# Antibody variants against an acyl-CoA thioester hydrolase

The target is an acyl-CoA thioester hydrolase from Actinomycetes: MTTVYEFTPRYLEVDMQGVMFNGWYLTYVDEAMTHFIDTRGVPYSRWQELGVDVQLAHADLDWKAGIGFGDRVQVPVRTTRIGTKSFTLEFEFRRGEDVACAVSVVYVVVSADGSGSTAIPPEIAAAIG

The starting antibody Fv, with each chain numbered sequentially, is: VH: QVQLVQSGAEVKKPGASVKVSCKAFGYTFTEHYLHWVRQAPGQGLEWVGWIIPEIGQTNYAQKFQGRVTMTRDTSISTAYMELSRLRSDDTAVYYCARADDKNASMEIWGQGTMVTVSS VL: DIQMTQSPSSVSASVGDRVTIACRASESIRSYLNWYQQRPGKAPQLLIYAASNLASGVPSRFSGSGSGTDFTLTINSLQPEDFATYYCQQDIFGPDTFGGGTKLEIK

A model of the two together, with the target as the first chain:
Amino acid sequence: MTTVYEFTPRYLEVDMQGVMFNGWYLTYVDEAMTHFIDTRGVPYSRWQELGVDVQLAHADLDWKAGIGFGDRVQVPVRTTRIGTKSFTLEFEFRRGEDVACAVSVVYVVVSADGSGSTAIPPEIAAAIG
Amino acid sequence: QVQLVQSGAEVKKPGASVKVSCKAFGYTFTEHYLHWVRQAPGQGLEWVGWIIPEIGQTNYAQKFQGRVTMTRDTSISTAYMELSRLRSDDTAVYYCARADDKNASMEIWGQGTMVTVSS
Amino acid sequence: DIQMTQSPSSVSASVGDRVTIACRASESIRSYLNWYQQRPGKAPQLLIYAASNLASGVPSRFSGSGSGTDFTLTINSLQPEDFATYYCQQDIFGPDTFGGGTKLEIK
């Protein structure tokens, strides 16, 4: 199941070559992830109620083309794997049909009390599946 | 006290299916992921997949996708693994293992079920 | 998939010896590594989780260390009941994967 986040780069996010600077991709990945869990009915506040949090364990980014000021960017998000304590989301930064950046992120579910990684609550696993 | 008890050994011909059961005792069955892991004679451990008993959601290793089905019956605290289109290289001991609720490691293991596939 | 490589594949040692078993992951798994002991004819048993934490009931002669790609299981003062095969396992990336095992033989 695919959830789509949308944005348009702001002036400050674009470098002197007219393209969005590398660091903003991960910022927009966080925005797209937030939108994904909101849309799936398990917003971050629900994770807190369940006593869990989430951390990024690994990210792969493959830049294929630049994104410019004024581009309308769609970011489809999909779950590609659910483990017992981790899951993988894939993000495609698209300008129309062109993929400008492909991103894969492994997230680890952690206990909110700081005791370490923990099993993904069944409600969350069902929502993101 | 806490234990997983599996069904008995099975002998099957190639092409058949096998269904192994894993009954939980001494804990709340729906609160823990359950893994299935196999071990061919003289070989190492191979992860087959897991099930979330509360909701029935599963995840299978790519190698078994399309041939394995994991189910459960929460009313009798029992999980099942069915493997179809059996081949001689499916001969193995099949274990169920419960994930720890805090660290998600495989802390409690069933005794194993030997499945022998012979022509 | 993450490949887990154990070394040595077997080791022979005497009661009282210190034994070290290595496990290498093909990519960083941070500290998400478990160790299992399997005695002949028995199901595996969890020894160590998250690289260095002893599972409940595990004797203190067992210890784990490492992070990233290189991990070590150490048995201080080997006992006769430690005759077994030891497996490492990662549980964070892709499908769970196990090392090939290290068989420990007691003289």

All structures and outcomes here are computed predictions; none comes from a binding experiment.

## 1. Heavy Gln57 to Phe, light Gly94 to Asp

Problem: Heavy Gln57 hydrogen-bonds to the backbone of target Ala125 and Ala126, and light Gly94's backbone bonds to target Arg81. How would you describe the impact of mutating them to Phe and Asp, respectively?

Solution: Strongly positive, by prediction, and both mutations are kept. Asp94 forms a salt bridge with target Arg81 and rests against Gly83, while Phe57 only grazes the target. The charge pair is a plausible cause, but this candidate cannot separate the two mutations.

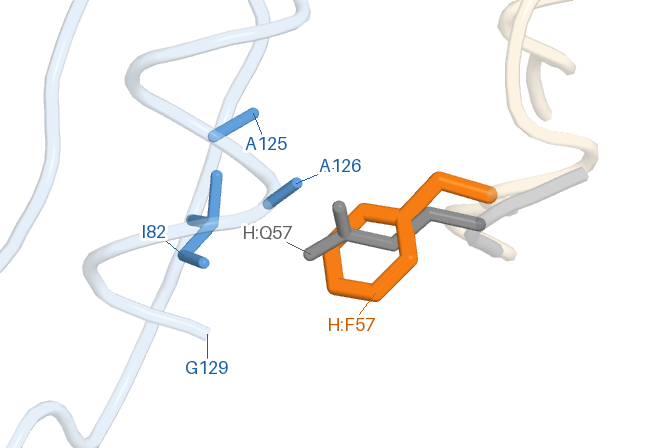
Heavy Gln57 to Phe, with the old side chain gray, the new one orange, and target Ile82, Ala125, Ala126 and Gly129 blue. The close-ups each come from a single predicted structure, whose polar contacts are dashed; the text follows the consensus of the predictions, so the two can differ.

## 2. Light Phe93 to Leu

Problem: Light Phe93 lies against target strand residues Ala57 and Val106. What affinity change is expected with Leu?

Solution: A large predicted decrease from the best design so far, so Phe stays. No reliable bound arrangement emerges. Leucine is hydrophobic too, but may be too small to cover this patch.

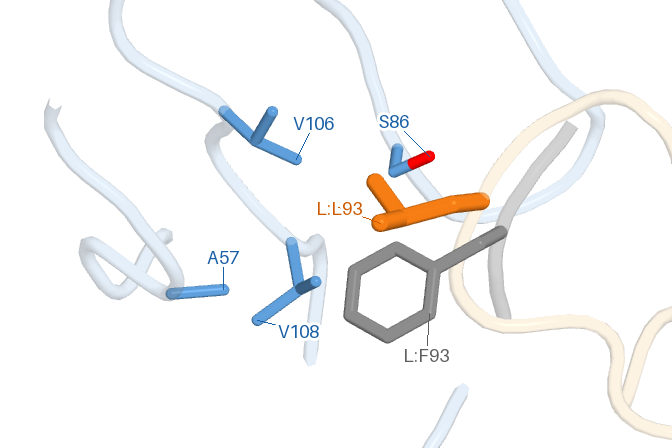
Light Phe93 to Leu, with target Ala57, Ser86, Val106 and Val108.

## 3. Light Ile92 to Leu

Problem: Light Ile92 touches target Val108, and its backbone hydrogen-bonds to target Ser86. Is Leu a neutral change for binding?

Solution: Yes, roughly neutral in the prediction, and Ile remains. Leu92 preserves both contacts and also reaches target Ala57. A nonpolar side chain of the same size apparently serves equally well.

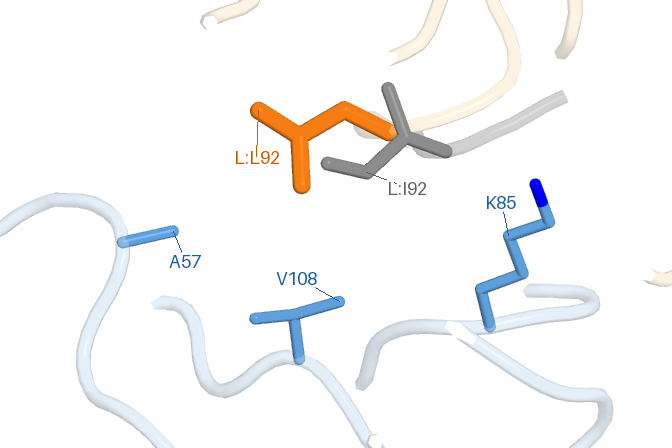
Light Ile92 to Leu, with target Ala57, Lys85 and Val108.

## 4. Heavy Trp50 to Asn, light Asp91 to Thr

Problem: Heavy Trp50 covers target loop residues Gly83 and Thr84, hydrogen-bonding to the latter, while light Asp91 makes a salt bridge with target Lys85. What happens to binding strength with Asn and Thr in their respective places?

Solution: Predicted strength falls sharply, and the pair is dropped. The antibody cannot be placed with confidence. Removing a broad ring and a charge pair probably loosens its hold on this loop, though either loss could dominate.

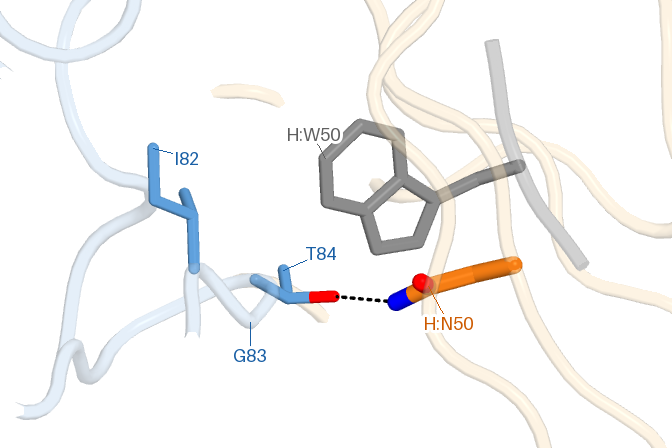
Heavy Trp50 to Asn, with target Ile82, Gly83 and Thr84.

## 5. Heavy Asp101 to Thr

Problem: Heavy Asp101, in CDR-H3, just brushes target Thr118. Does Thr leave binding unchanged?

Solution: Yes, essentially unchanged as modelled, so Asp stays. Thr101 makes the same glancing contact, suggesting that neither side chain contributes much.

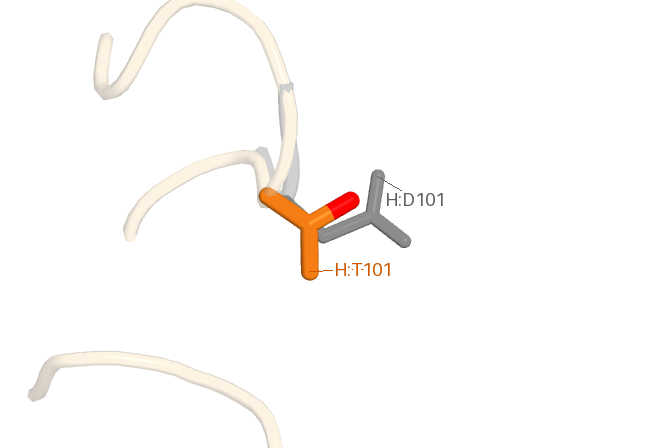
Heavy Asp101 to Thr, with no target residue near enough to draw.

## 6. Light Ile92 to Phe

Problem: Light Ile92 still contacts target Ser86 and Val108. How would you describe the impact of Phe here?

Solution: Strongly negative, the prediction says, and Ile is retained. With no trustworthy complex to inspect, the reason is an inference: a site that accepts Ile and Leu may lack room for an aromatic ring.

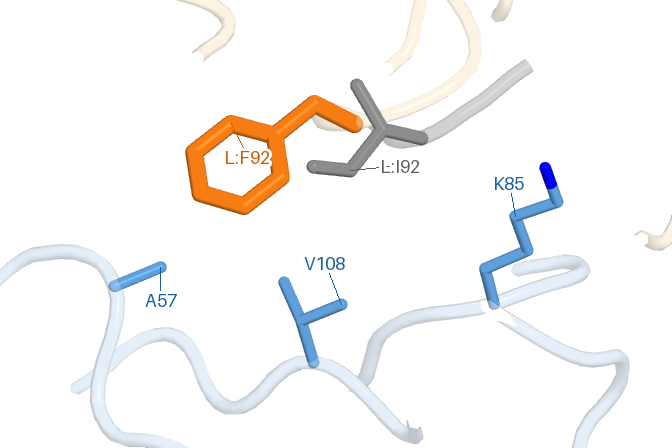
Light Ile92 to Phe, with target Ala57, Lys85 and Val108.

## 7. Light Arg30 to Leu

Problem: Light Arg30, in CDR-L1, hydrogen-bonds to Gln55 on a target strand. What is the expected affinity change for the Leu variant?

Solution: A computed decrease, so Arg stays. Leu30 settles against target Ala57, but its side chain cannot hydrogen-bond. Light Phe93 also loses target Ala57, and light Asp94 loses target Gly83. The new packing seems not to repay these losses.

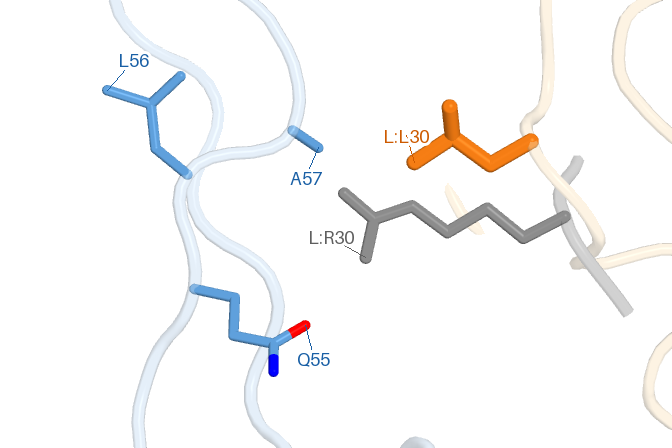
Light Arg30 to Leu, with target Gln55, Leu56 and Ala57.

## 8. Heavy Ile55 to Tyr

Problem: Heavy Ile55, in CDR-H2, sits against Pro122 and Ala126 of a target helix. Is Tyr a neutral change for binding?

Solution: No, it is predicted to be beneficial, and it joins the best design so far. Tyr55 keeps both contacts and adds target Glu123, while heavy Tyr33 shifts its packing from target Thr84 to Pro122. The larger ring probably covers the helix more fully.

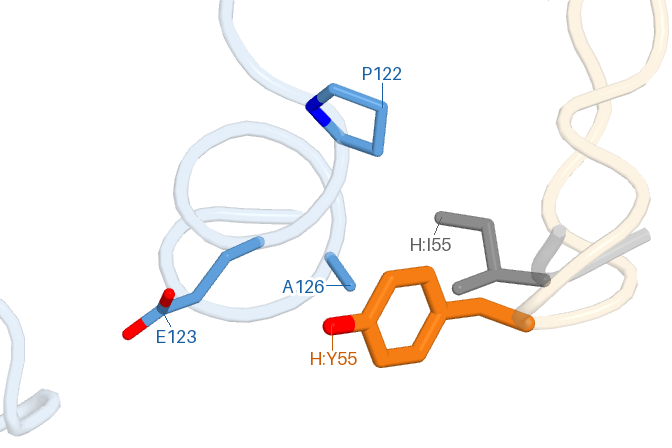
Heavy Ile55 to Tyr, with target Pro122, Glu123 and Ala126.

## 9. Light Arg30 to Ile, light Tyr32 to Pro

Problem: Light Arg30 bonds to target Gln55, and light Tyr32 leans on target Ser117. What do Ile30 and Pro32 together do to binding strength?

Solution: Predicted strength is about the same, and neither is adopted. Ile30 finds no lasting partner, Pro32 skims target Lys85 and Ser117, and heavy Ala104 gains contact with that lysine. The two mutations could be harmless individually or could offset each other.

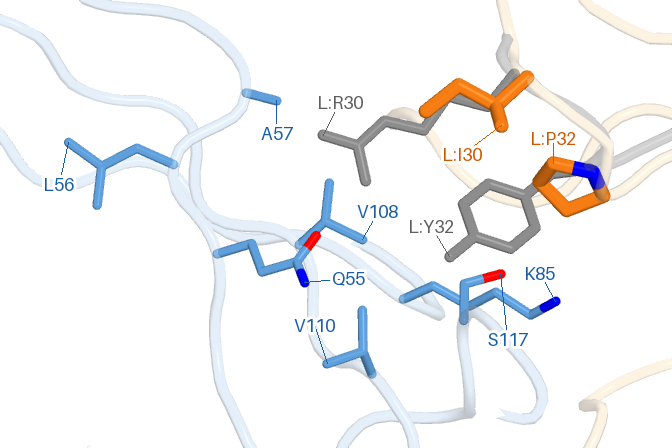
Light Arg30 to Ile and Tyr32 to Pro, with target residues including Gln55, Lys85 and Ser117.

## 10. Light Tyr32 to Val

Problem: Light Tyr32 rests on Ser117 in a target loop. Does Val leave binding unchanged?

Solution: Yes, predicted binding hardly moves, and Val is not carried forward. Val32 touches target Lys85 instead, apparently an even trade, so the aromatic ring looks dispensable.

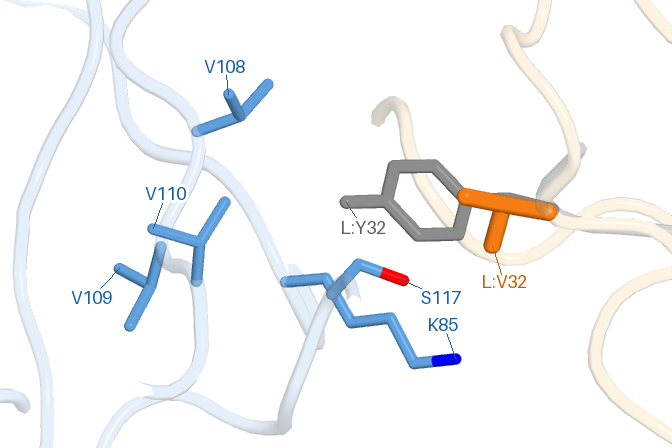
Light Tyr32 to Val, with target residues including Lys85, Val108 and Ser117.

## 11. Light Arg30 to Leu, with heavy Tyr55 present

Problem: Light Arg30 still bonds to target Gln55 in the design carrying heavy Tyr55. How would you describe the impact of Leu30 now?

Solution: Negative again in the prediction, so Arg remains. This time Leu30 has no persistent target contact. The missing Gln55 bond, common to both Leu candidates, is the likely cost.

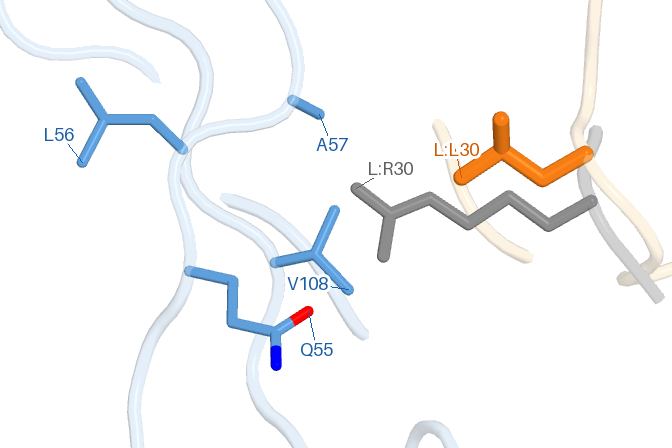
Light Arg30 to Leu, with target Gln55, Leu56, Ala57 and Val108.

## 12. Light Arg30 to Ile

Problem: What affinity change is expected when light Arg30, the partner of target Gln55, becomes Ile with no accompanying mutation?

Solution: A predicted decrease, and Arg is kept. Ile30 makes no stable contact, and light Asp96 loses a hydrogen bond to target Thr84. Losing the Gln55 bond again seems costly. Light Pro32 may have compensated in candidate 9, though the contacts do not clearly show how.

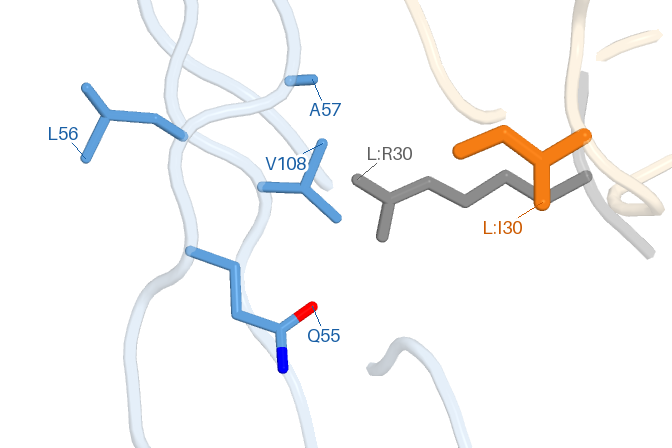
Light Arg30 to Ile, with target Gln55, Leu56, Ala57 and Val108.

## 13. Light Asp94 to Gln

Problem: Light Asp94 holds target Arg81 through a salt bridge and a backbone hydrogen bond, and touches target Gly83. Is Gln a neutral change?

Solution: No, it is predicted to be highly detrimental, so Asp stays. Gln94 retains the backbone bond and lies along target Arg81, Ile82 and Gly83, but the salt bridge disappears, as do hydrogen bonds from heavy Trp50 and light Arg30. Extra packing apparently cannot replace the negative charge.

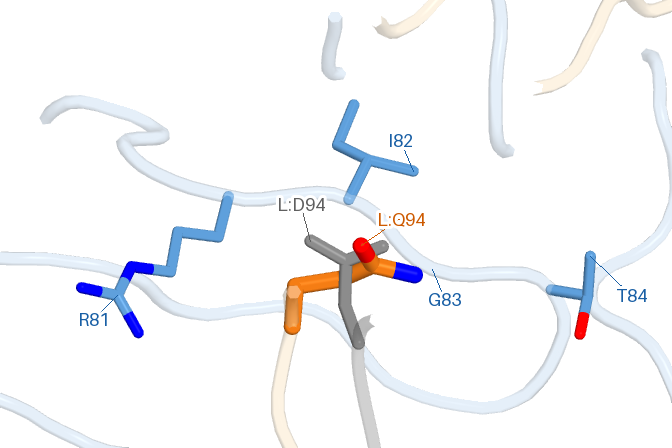
Light Asp94 to Gln, with target Arg81, Ile82, Gly83 and Thr84.

## 14. Heavy Tyr33 to Glu, light Tyr32 to Asn

Problem: Heavy Tyr33 contacts target Ala119 and Pro122 and hydrogen-bonds to the backbone of Ile120, while light Tyr32 touches target Ser117. How does binding strength respond to heavy Glu33 with light Asn32?

Solution: Modelled strength drops steeply, and both are discarded. No dependable binding geometry results. Since light position 32 tolerates Val, suspicion falls on the charge that Glu33 brings to a nonpolar patch, but neither mutation is isolated.

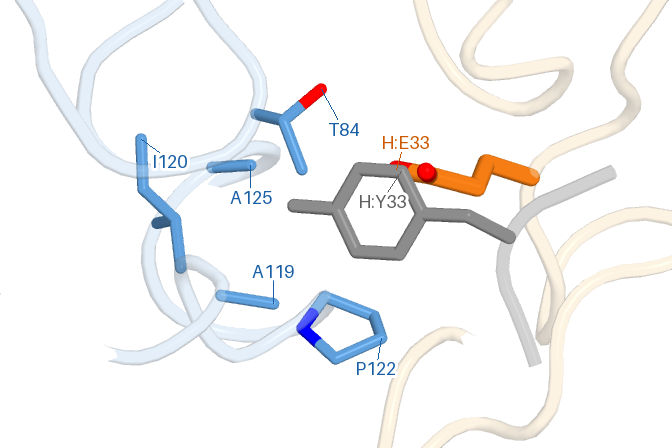
Heavy Tyr33 to Glu, with target residues including Ala119, Ile120 and Pro122.

## 15. Light Tyr32 to Asp

Problem: Light Tyr32 still lies against target Ser117. Does Asp leave binding unchanged?

Solution: No, predicted binding goes up, and the mutation is kept. Asp32 hydrogen-bonds to target Ser117 and forms a salt bridge with target Lys85. Val touches that lysine without benefit, so the complementary charge probably explains the gain.

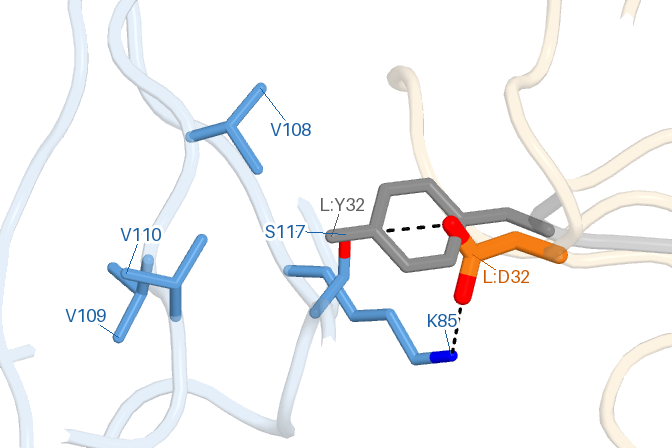
Light Tyr32 to Asp, with target residues including Lys85, Val108 and Ser117.

## What the predictions favor

The best design overall combines heavy Ile55 to Tyr and Gln57 to Phe with light Tyr32 to Asp and Gly94 to Asp. Its interface is modelled confidently, and it is predicted to bind far better than the start.

Its sequence is: VH: QVQLVQSGAEVKKPGASVKVSCKAFGYTFTEHYLHWVRQAPGQGLEWVGWIIPEYGFTNYAQKFQGRVTMTRDTSISTAYMELSRLRSDDTAVYYCARADDKNASMEIWGQGTMVTVSS VL: DIQMTQSPSSVSASVGDRVTIACRASESIRSDLNWYQQRPGKAPQLLIYAASNLASGVPSRFSGSGSGTDFTLTINSLQPEDFATYYCQQDIFDPDTFGGGTKLEIK

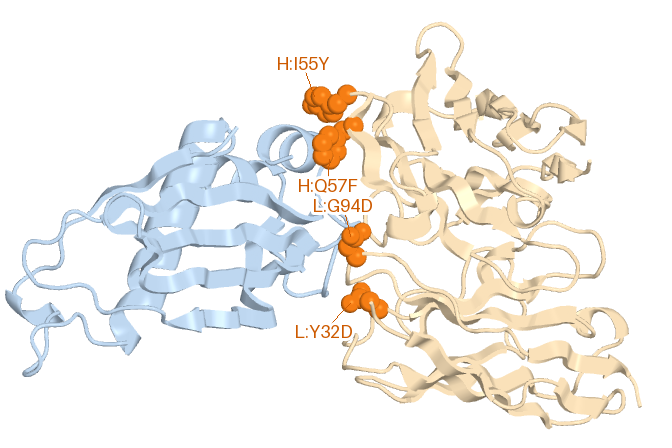
The whole final complex, with the target pale blue, the binder pale orange, and side chains that differ from the start as orange spheres.

The predictions favor acidic side chains facing the target's basic ones: light Asp94 at Arg81, and light Asp32 and Asp91 at Lys85. They also favor light Arg30 as a hydrogen-bond donor to target Gln55.

On the target's nonpolar strands, size appears to matter, with Ile or Leu preferred at light 92 and Phe at light 93. The target helix around Pro122 suits Tyr at heavy 55. Heavy Tyr33 beside that helix and heavy Trp50 on the target's Gly83 and Thr84 look worth preserving, although their evidence, like that for light Asp91, comes from paired mutations. Heavy 101 accepts Asp or Thr, and the separate value of heavy Phe57 is unknown.

The changes to avoid, by these predictions, are removing the charge at light 94, putting a bulky ring at light 92, shrinking light 93, and replacing light Arg30 alone with a hydrophobic residue.